Target: the DUF4123 domain-containing protein, MNGYQQAILMLLGVDTCGKFLVRCVDRWYIDAVAELFPTAPYLQHRADGKRDFWVVKSAKVHLLPSLADVTDWQGFCRGVVELQACLDLWPHKVRGKPIRSPRLRVYGQPELLTQVSSHFLAGPKKLQFLRTHTGETCALYYQSPAEVADILGSLHGEPCNHELWARWDALMQQNKPVE

Starting binder: MEYKNDELKIIKQPPDENGKPVFDVFVEMPGLNQKQITKIARKLLKEHGITEDVKLQIIFEHH

Computed backbone of the complex, before any changes:
């Protein structure tokens, strides 16, 4: 089990009555972990106008991966960023002129974010606490174009089917300033 | 029937083979763990008068 698979199982895995399964609309996450399951993935169709989703199920109880088991941190961090991060252009002003800069926001619980951030090619960040209905989740904000490039550049690899990578490729080709 | 907040979207499904109510839970906010998703979903259903034991099907979408 590589770090990418561990991230998928830890973040998308559902434990119900000692069974483990993954339900996801994106087939590539199902395919990435399918070899870990005894049965082939199947498509579940919905009549409610929502996208169909893919399922893999275990036949028996097994434990979800823990952070202590991770040794492939590049793969693990890539999975976390794909599943838990947002890449956008955040608006701000430099000398009164509005600009938009790349921003990477990585969401998760404090222990997860502390561990993955220690492997990013960036300086330490304070955890930002976000309220939910049942408590808090946290985020790390990377707002320097250089640190976003360093983080995503170090994690880029195969497979890279997630929309985040296409969005990053587009931002790397950003238009030159027009005078 | 659709029930929505900032974290989740919940859609009622046909009952299972045993007649148990089934709801699909689409996770809208990143960074939530399974326990948080389950608590938020049950709270949202309770706010809409659904207090019985139900089957939750947690489904992940990229954001």
């Amino acid at each position: 089990m590589n770090g990418y698979q561990q991230a998928i199982l830890m973040l998308l895995g559902v434990d119900t009555c000692g069974k483990f399964l993954v339900r996801c609309v994106d087939r590539w996450y199902i395919d990435a972990v399918a070899e870990l399951f005894p049965t082939a993935p199947y498509l579940q169709h919905r009549a409610d106008g929502k996208r169909d989703f893919w399922v893999v199920k275990s036949a028996k109880v097994h434990l979800l991966p823990s952070l202590a088991d991770v040794t492939d941190w590049q793969g693990f961090c890539r999975g976390v960023v794909e599943l838990q991060a947002c890449l956008d252009l955040w608006p701000h002003k430099v000398r009164g002129k509005p600009i938009r800069s790349p921003r990477l926001r990585v969401y998760g619980q404090p222990e997860l974010l502390t561990q993955v951030s220690s492997h990013f090619l960036a300086g330490p960040k304070k955890l930002q606490f976000l309220r939910t209905h049942t408590g808090e989740t946290c985020a790390l904000y990377y707002q320097s174009p250089a640190e976003v490039a360093d983080i995503l550049g170090s994690l880029h690899g195969e497979p890279c089917n997630h929309e985040l990578w296409a969005r990053w490729d587009a931002l790397m080709q950003q238009n030159k300033p027009v005078e | 029937m659709e029930y929505k907040n900032d974290e989740l979207k919940i859609i009622k499904q046909p009952p299972d083979e045993n007649g148990k109510p089934v709801f699909d839970v689409f996770v809208e906010m990143p960074g939530l763990n399974q326990k948080q998703i389950t608590k938020i979903a049950r709270k949202l259903l309770k706010e809409h008068g659904i207090t019985e034991d139900v089957k939750l099907q947690i489904i992940f979408e990229h954001h």

Every structure and ranking below is computed, not measured, so experiments could tell a different story about binding.

## Round 1: G31N

The first replacement, G31N, is in a binder loop, where asparagine takes the place of glycine. It ranks worse than the parent, the best design so far, which here is the starting binder. In the parent, the backbone of G31 hydrogen-bonds to the target's Q84, Q109 and T137. With N31 only the bond to Q84 remains, and the new side chain lies against Y107, where the neighbouring P30 used to rest; P30 now touches L83. Glycine has no side chain to accommodate, so the added bulk probably disturbs a close backbone contact. The starting binder remains the parent.

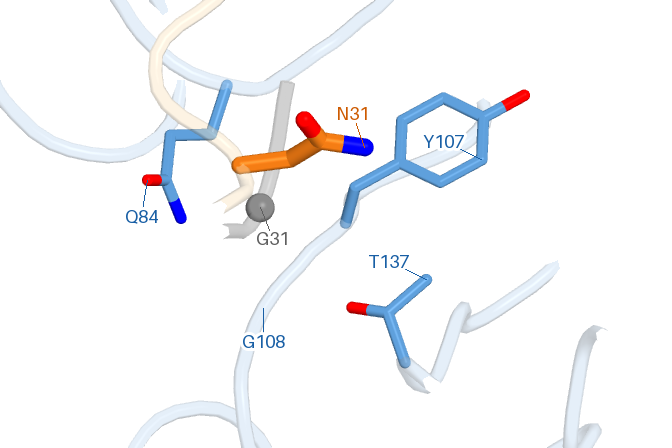
G31N, with the old side chain in gray, the new one in orange and target residues Q84, Y107, G108 and T137 in blue. The close-ups each come from a single predicted structure, whose polar contacts are dashed; the description keeps to bonds found in a majority of the models.

## Round 2: E7Y + I59E + H62F

Three positions change together: E7Y in a loop near the start of the chain, I59E on the last strand, and H62F in the tail. The combination ranks far worse than the parent, which stays in place. In the parent, E7 hydrogen-bonds to the target's H133, I59 lies against R23 and F53, and H62 bonds to D26 and touches H162. The variant's pose is too uncertain to show what replaces these contacts. A charged glutamate is a poor match for the aromatic F53, which may contribute, but the three effects cannot be separated.

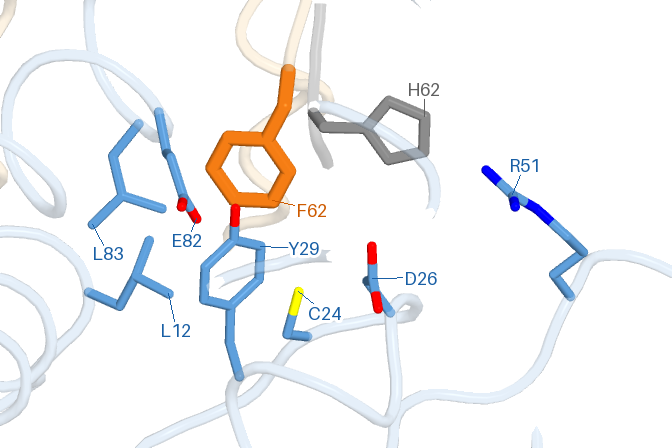
H62F, shown with target residues L12, C24, D26, Y29, R51, E82 and L83.

## Round 3: E7R + P30A + Q34E

This round combines E7R in the early loop, P30A in the loop before the first helix, and Q34E on that helix. It ranks far worse, and the starting binder is still the parent. There, E7 bonds to H133, P30 rests on Q84 and Y107, and Q34 lies against V14 while its side chain bonds to the backbone of D15. No reliable pose shows how the new residues sit. One plausible factor is Q34E, which brings a negative charge close to the target's D15, but the trio offers no way to assign blame.

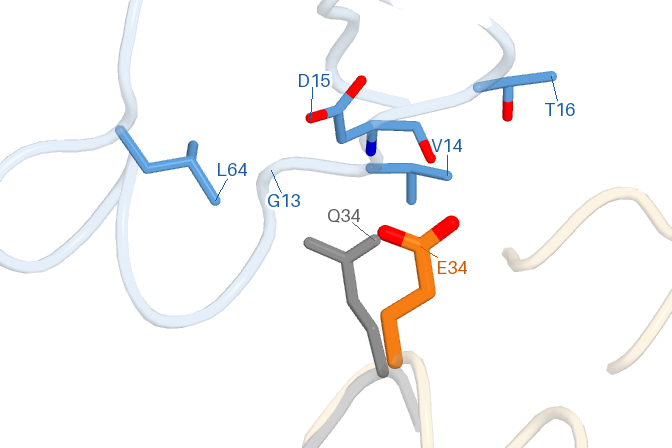
Q34E, laid onto the earlier design's pose, with target residues G13, V14, D15, T16 and L64.

## Round 4: I59L

A single replacement, I59L, exchanges one oily side chain for another of equal size on the last strand. It ranks worse than the parent, so I59 is kept. Isoleucine touches both R23 and F53 of the target; leucine keeps only F53. Next door, F60 loses its backbone hydrogen bonds with R23 and V25. Since size and polarity hardly change, the difference in side-chain shape is the likelier cause, apparently enough to unsettle the strand's pairing with the target.

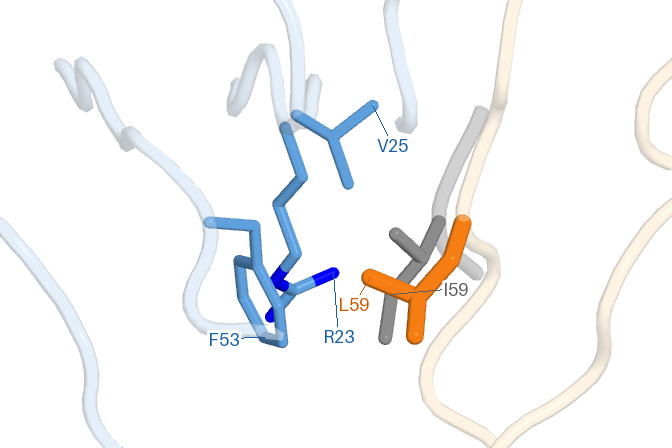
I59L, shown with target residues R23, V25 and F53.

## Round 5: I59F + H62F

Two phenylalanines arrive together: I59F on the last strand and H62F in the tail. The pair ranks worse than the parent, and neither is carried forward. The residues they displace are I59, set against R23 and F53, and H62, which bonds to D26 and touches H162. The model does not place the variant securely, so its contacts cannot explain the result. The larger aromatic ring may not fit where I59 sits, though H62F could equally be responsible.

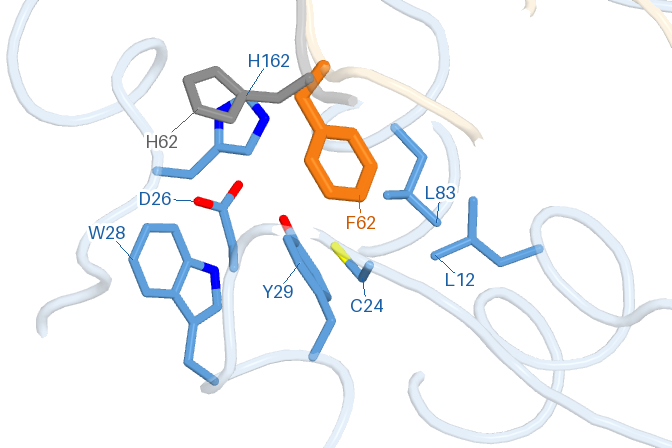
H62F, shown with target residues L12, C24, D26, W28, Y29, L83 and H162.

## Round 6: Q13V

Q13V puts a small oily side chain in place of a polar one, in a loop facing the target's R46. It ranks better than the parent and becomes the new parent. Q13 hydrogen-bonds to R46 and D48 and also lies against R46. V13 gives up both bonds and keeps the contact with R46. Fewer hydrogen bonds thus accompany a better prediction, perhaps because valine has no polar group to satisfy when it is covered at the interface.

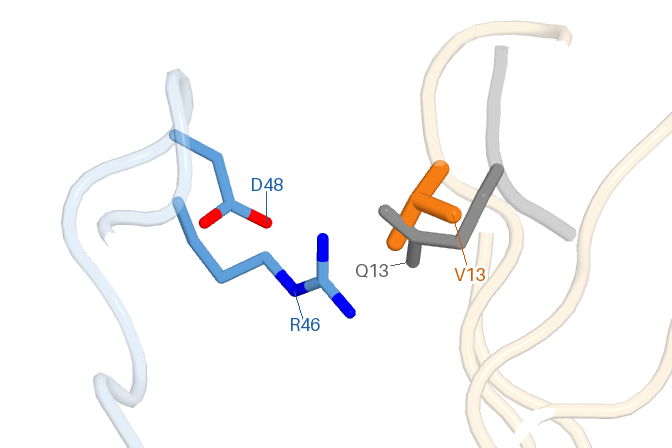
Q13V, shown with target residues R46 and D48.

## Round 7: I40N

On the first helix, I40N trades an oily side chain for a polar one. It ranks about level with the parent, which therefore stays as it is, with V13 and I40. I40 rests on the target's H133 and T134, while N40 makes only marginal contact with them. Elsewhere, N5 and D6 now reach H133, and E7 touches T132. These new contacts may offset the loss, which would suggest that position 40 lies at the edge of the interface and matters little by itself.

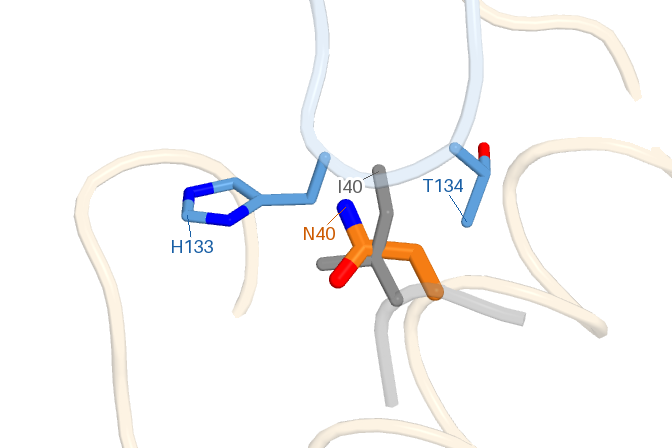
I40N, shown with target residues H133 and T134.

## Round 8: I58K

I58K places a long, positively charged side chain on the last strand. It ranks worse than the parent, and I58 stays. Isoleucine lies against the target's V14, and its backbone bonds to R23; lysine has only slight contact with either. Q34 shifts as well, leaving V14 and exchanging its bond to the backbone of D15 for one to the backbone of G13. A positive charge suits neither the oily V14 nor the positive R23, which probably accounts for much of the decline.

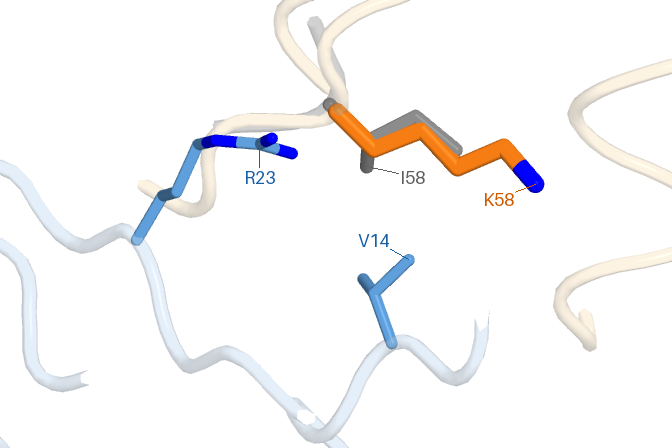
I58K, shown with target residues V14 and R23.

## Round 9: P30E

P30E replaces the proline just before the first helix with a negatively charged glutamate. It ranks far worse, and the parent keeps P30. Proline rests on the target's Q84 and Y107. The pose with E30 is not dependable, so its new surroundings are unknown. As this is a single replacement, the loss does belong to position 30. The likeliest reason is that a charged group is a poor substitute for a compact, nonpolar one against the ring of Y107.

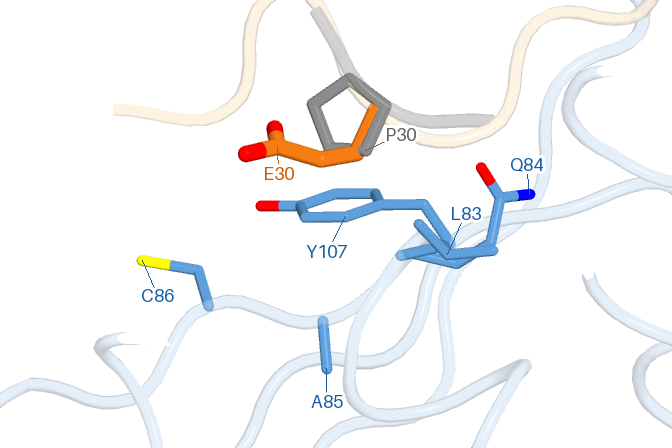
P30E, shown with target residues L83, Q84, A85, C86 and Y107.

## Round 10: E7F + Q57N + H62L

Three replacements come together: E7F in the early loop, Q57N on the last strand and H62L in the tail. The set ranks better than the parent, and all three join V13 in the new parent. E7 had bonded to H133, whereas F7 has no lasting contact with the target. N57 still lies against R23, as Q57 did. L62 gives up a backbone bond to D26 and contact with H162, and now meets L83. Nearby, F26 gains F53 and H63 gains H162. Leucine against leucine is a natural oily match, but the credit belongs to the set.

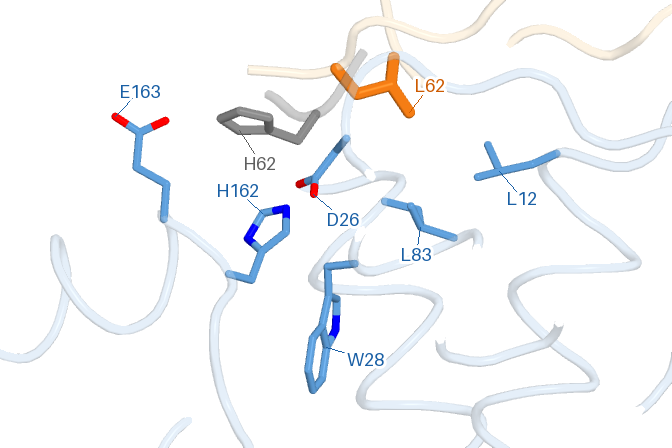
H62L, shown with target residues L12, D26, W28, L83, H162 and E163.

## Round 11: Q34T

Q34T shortens a polar side chain on the first helix. It ranks worse than the parent, and Q34 is retained. Glutamine reaches V14 and bonds to the backbone of D15; threonine only grazes G13 and V14. L62 picks up L12 and a backbone bond to D26, but V13 loses R46 and H63 loses H162. Threonine is probably too short to fill the space that glutamine spans.

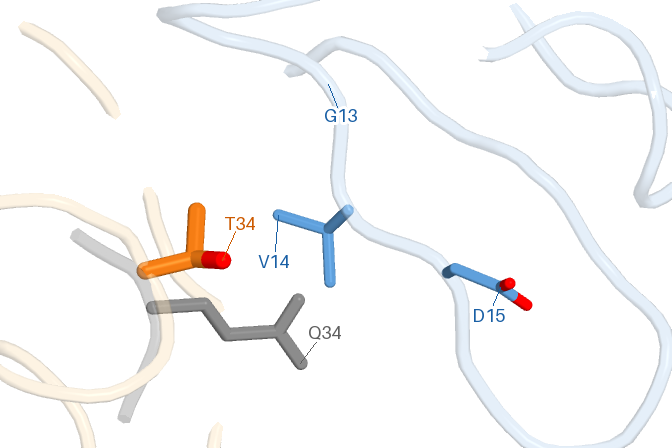
Q34T, shown with target residues G13, V14 and D15.

## Round 12: K9F + N57S + H63Q

This round joins K9F on the second strand, N57S on the last strand and H63Q at the end of the chain. It ranks far worse, and none of the three is kept. In the parent, K9 sits near the target's R51, a like charge, while N57 touches R23 and H63 touches H162. Removing K9's positive charge might have been expected to help, yet any such benefit does not show in this combination. With no trustworthy pose, the contacts leave the result unexplained.

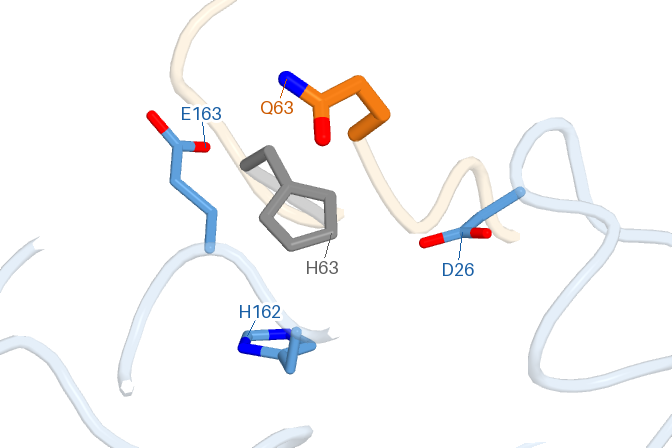
H63Q, laid onto the earlier design's pose, with target residues D26, H162 and E163.

## Round 13: Q34M + R42K

Both replacements are on the first helix: Q34M faces the target, and R42K exchanges one positive side chain for another. The pair ranks better than the parent, and both are carried forward. M34 loses the bond to the backbone of D15 but lies against L12 as well as V14. Residue 42 has no lasting contact with the target before or after. G31 regains a backbone bond to Q109, H63 moves from H162 to L164, and I58 leaves V14. Methionine's long, oily side chain suits L12 and V14, so it is the likelier contributor, though R42K was not tested apart from it.

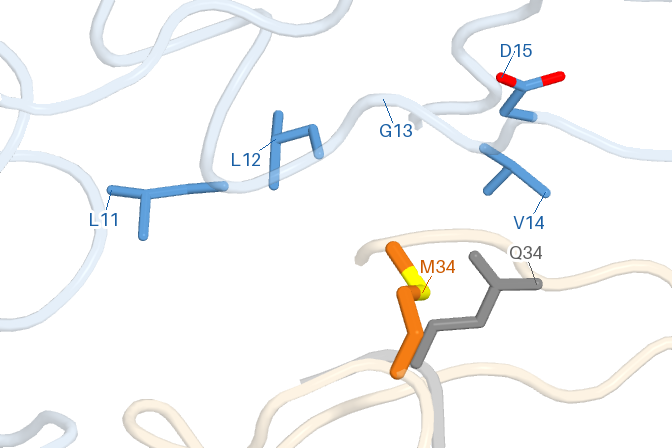
Q34M, shown with target residues L11, L12, G13, V14 and D15.

## Round 14: G31F + I40H + I59R

G31F in the loop, I40H on the first helix and I59R on the last strand are made together. The trio ranks far worse, and the parent is unchanged. G31 bonds through its backbone to Q84, Q109 and T137, I40 only brushes T134, and I59 rests on R23, C24 and F53. The new pose is not reliable. I59R would bring a positive charge towards the target's R23, a plausible source of trouble, but the other two replacements may share in it.

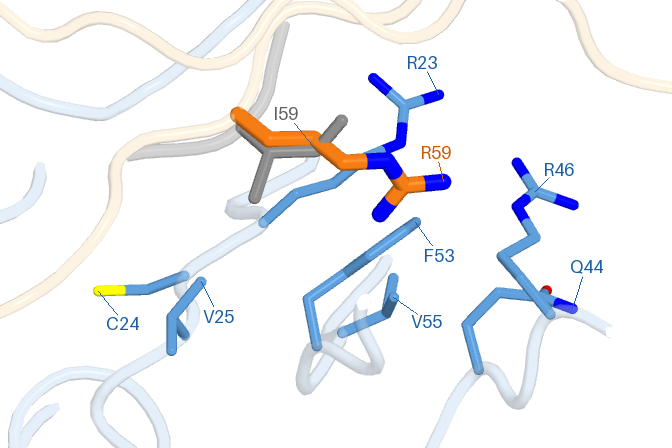
I59R, laid onto the earlier design's pose, with target residues R23, C24, V25, Q44, R46, F53 and V55.

## Round 15: V13Q + L62F

V13Q restores the starting residue in the loop facing R46, while L62F enlarges the oily side chain in the tail. Together they rank far worse than the parent, which keeps V13 and L62. Those two residues lie against R46 and L83 respectively. The variant's pose is too uncertain to show what becomes of either contact. Phenylalanine may be too bulky beside L83, but the pairing leaves each residue's share unknown.

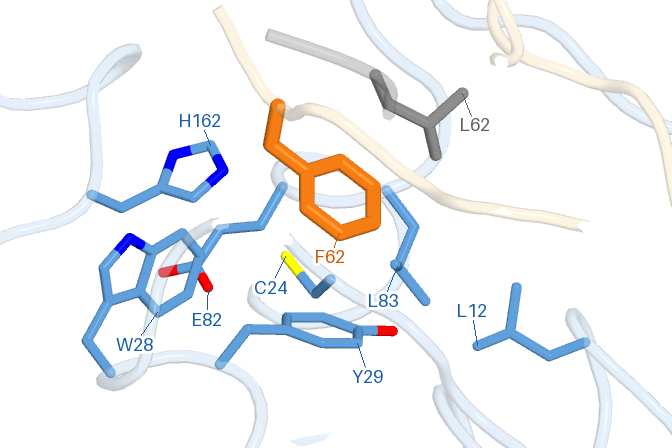
L62F, shown with target residues L12, C24, W28, Y29, E82, L83 and H162.

## What this target wants from a binder

The best design carries E7F, Q13V, Q34M, R42K, Q57N and H62L, and ranks far better than the starting binder: MEYKNDFLKIIKVPPDENGKPVFDVFVEMPGLNMKQITKIAKKLLKEHGITEDVKLNIIFELH

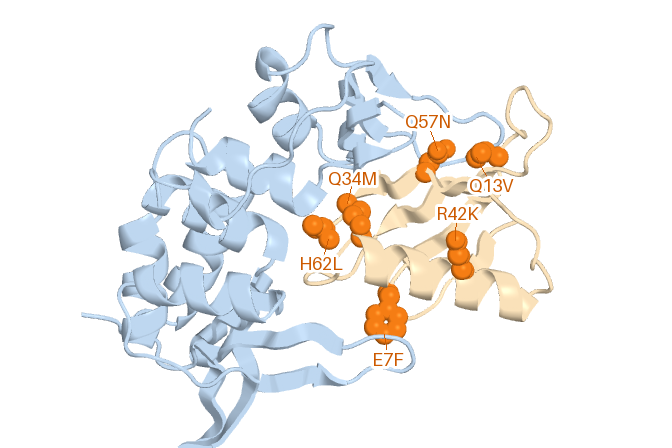
The whole complex, with the target in pale blue, the binder in pale orange and the side chains that differ from the start as orange spheres.

The predictions favor an oily, well-shaped last strand. Isoleucine at 59 lies against R23, C24 and F53, and F60 pairs with R23 and V25 through its backbone while touching L12. Leucine at 59 ranks worse alone; phenylalanine, glutamate and arginine there appear only in losing combinations. Lysine at 58 is also best avoided.

On the first helix, position 34 favors a long, oily side chain against L12 and V14. Methionine does well, though alongside R42K, while threonine seems too short. In the loop before it, P30 should stay nonpolar against Q84 and Y107, and G31 should remain glycine so that its backbone can bond to Q84, Q109 and T137.

Valine suits position 13, beside R46. Leucine at 62, against L83, is promising but unproven alone, and phenylalanine there appears only in losing sets. Positions 7 and 57 are similarly unresolved, and position 40 tolerates asparagine.

The target's positive residues also invite negative partners: in the model, D24 forms a salt bridge with R46, and E28 and E61 do so with R51. None of these three was varied, so keeping them is a sensible default, not a tested rule.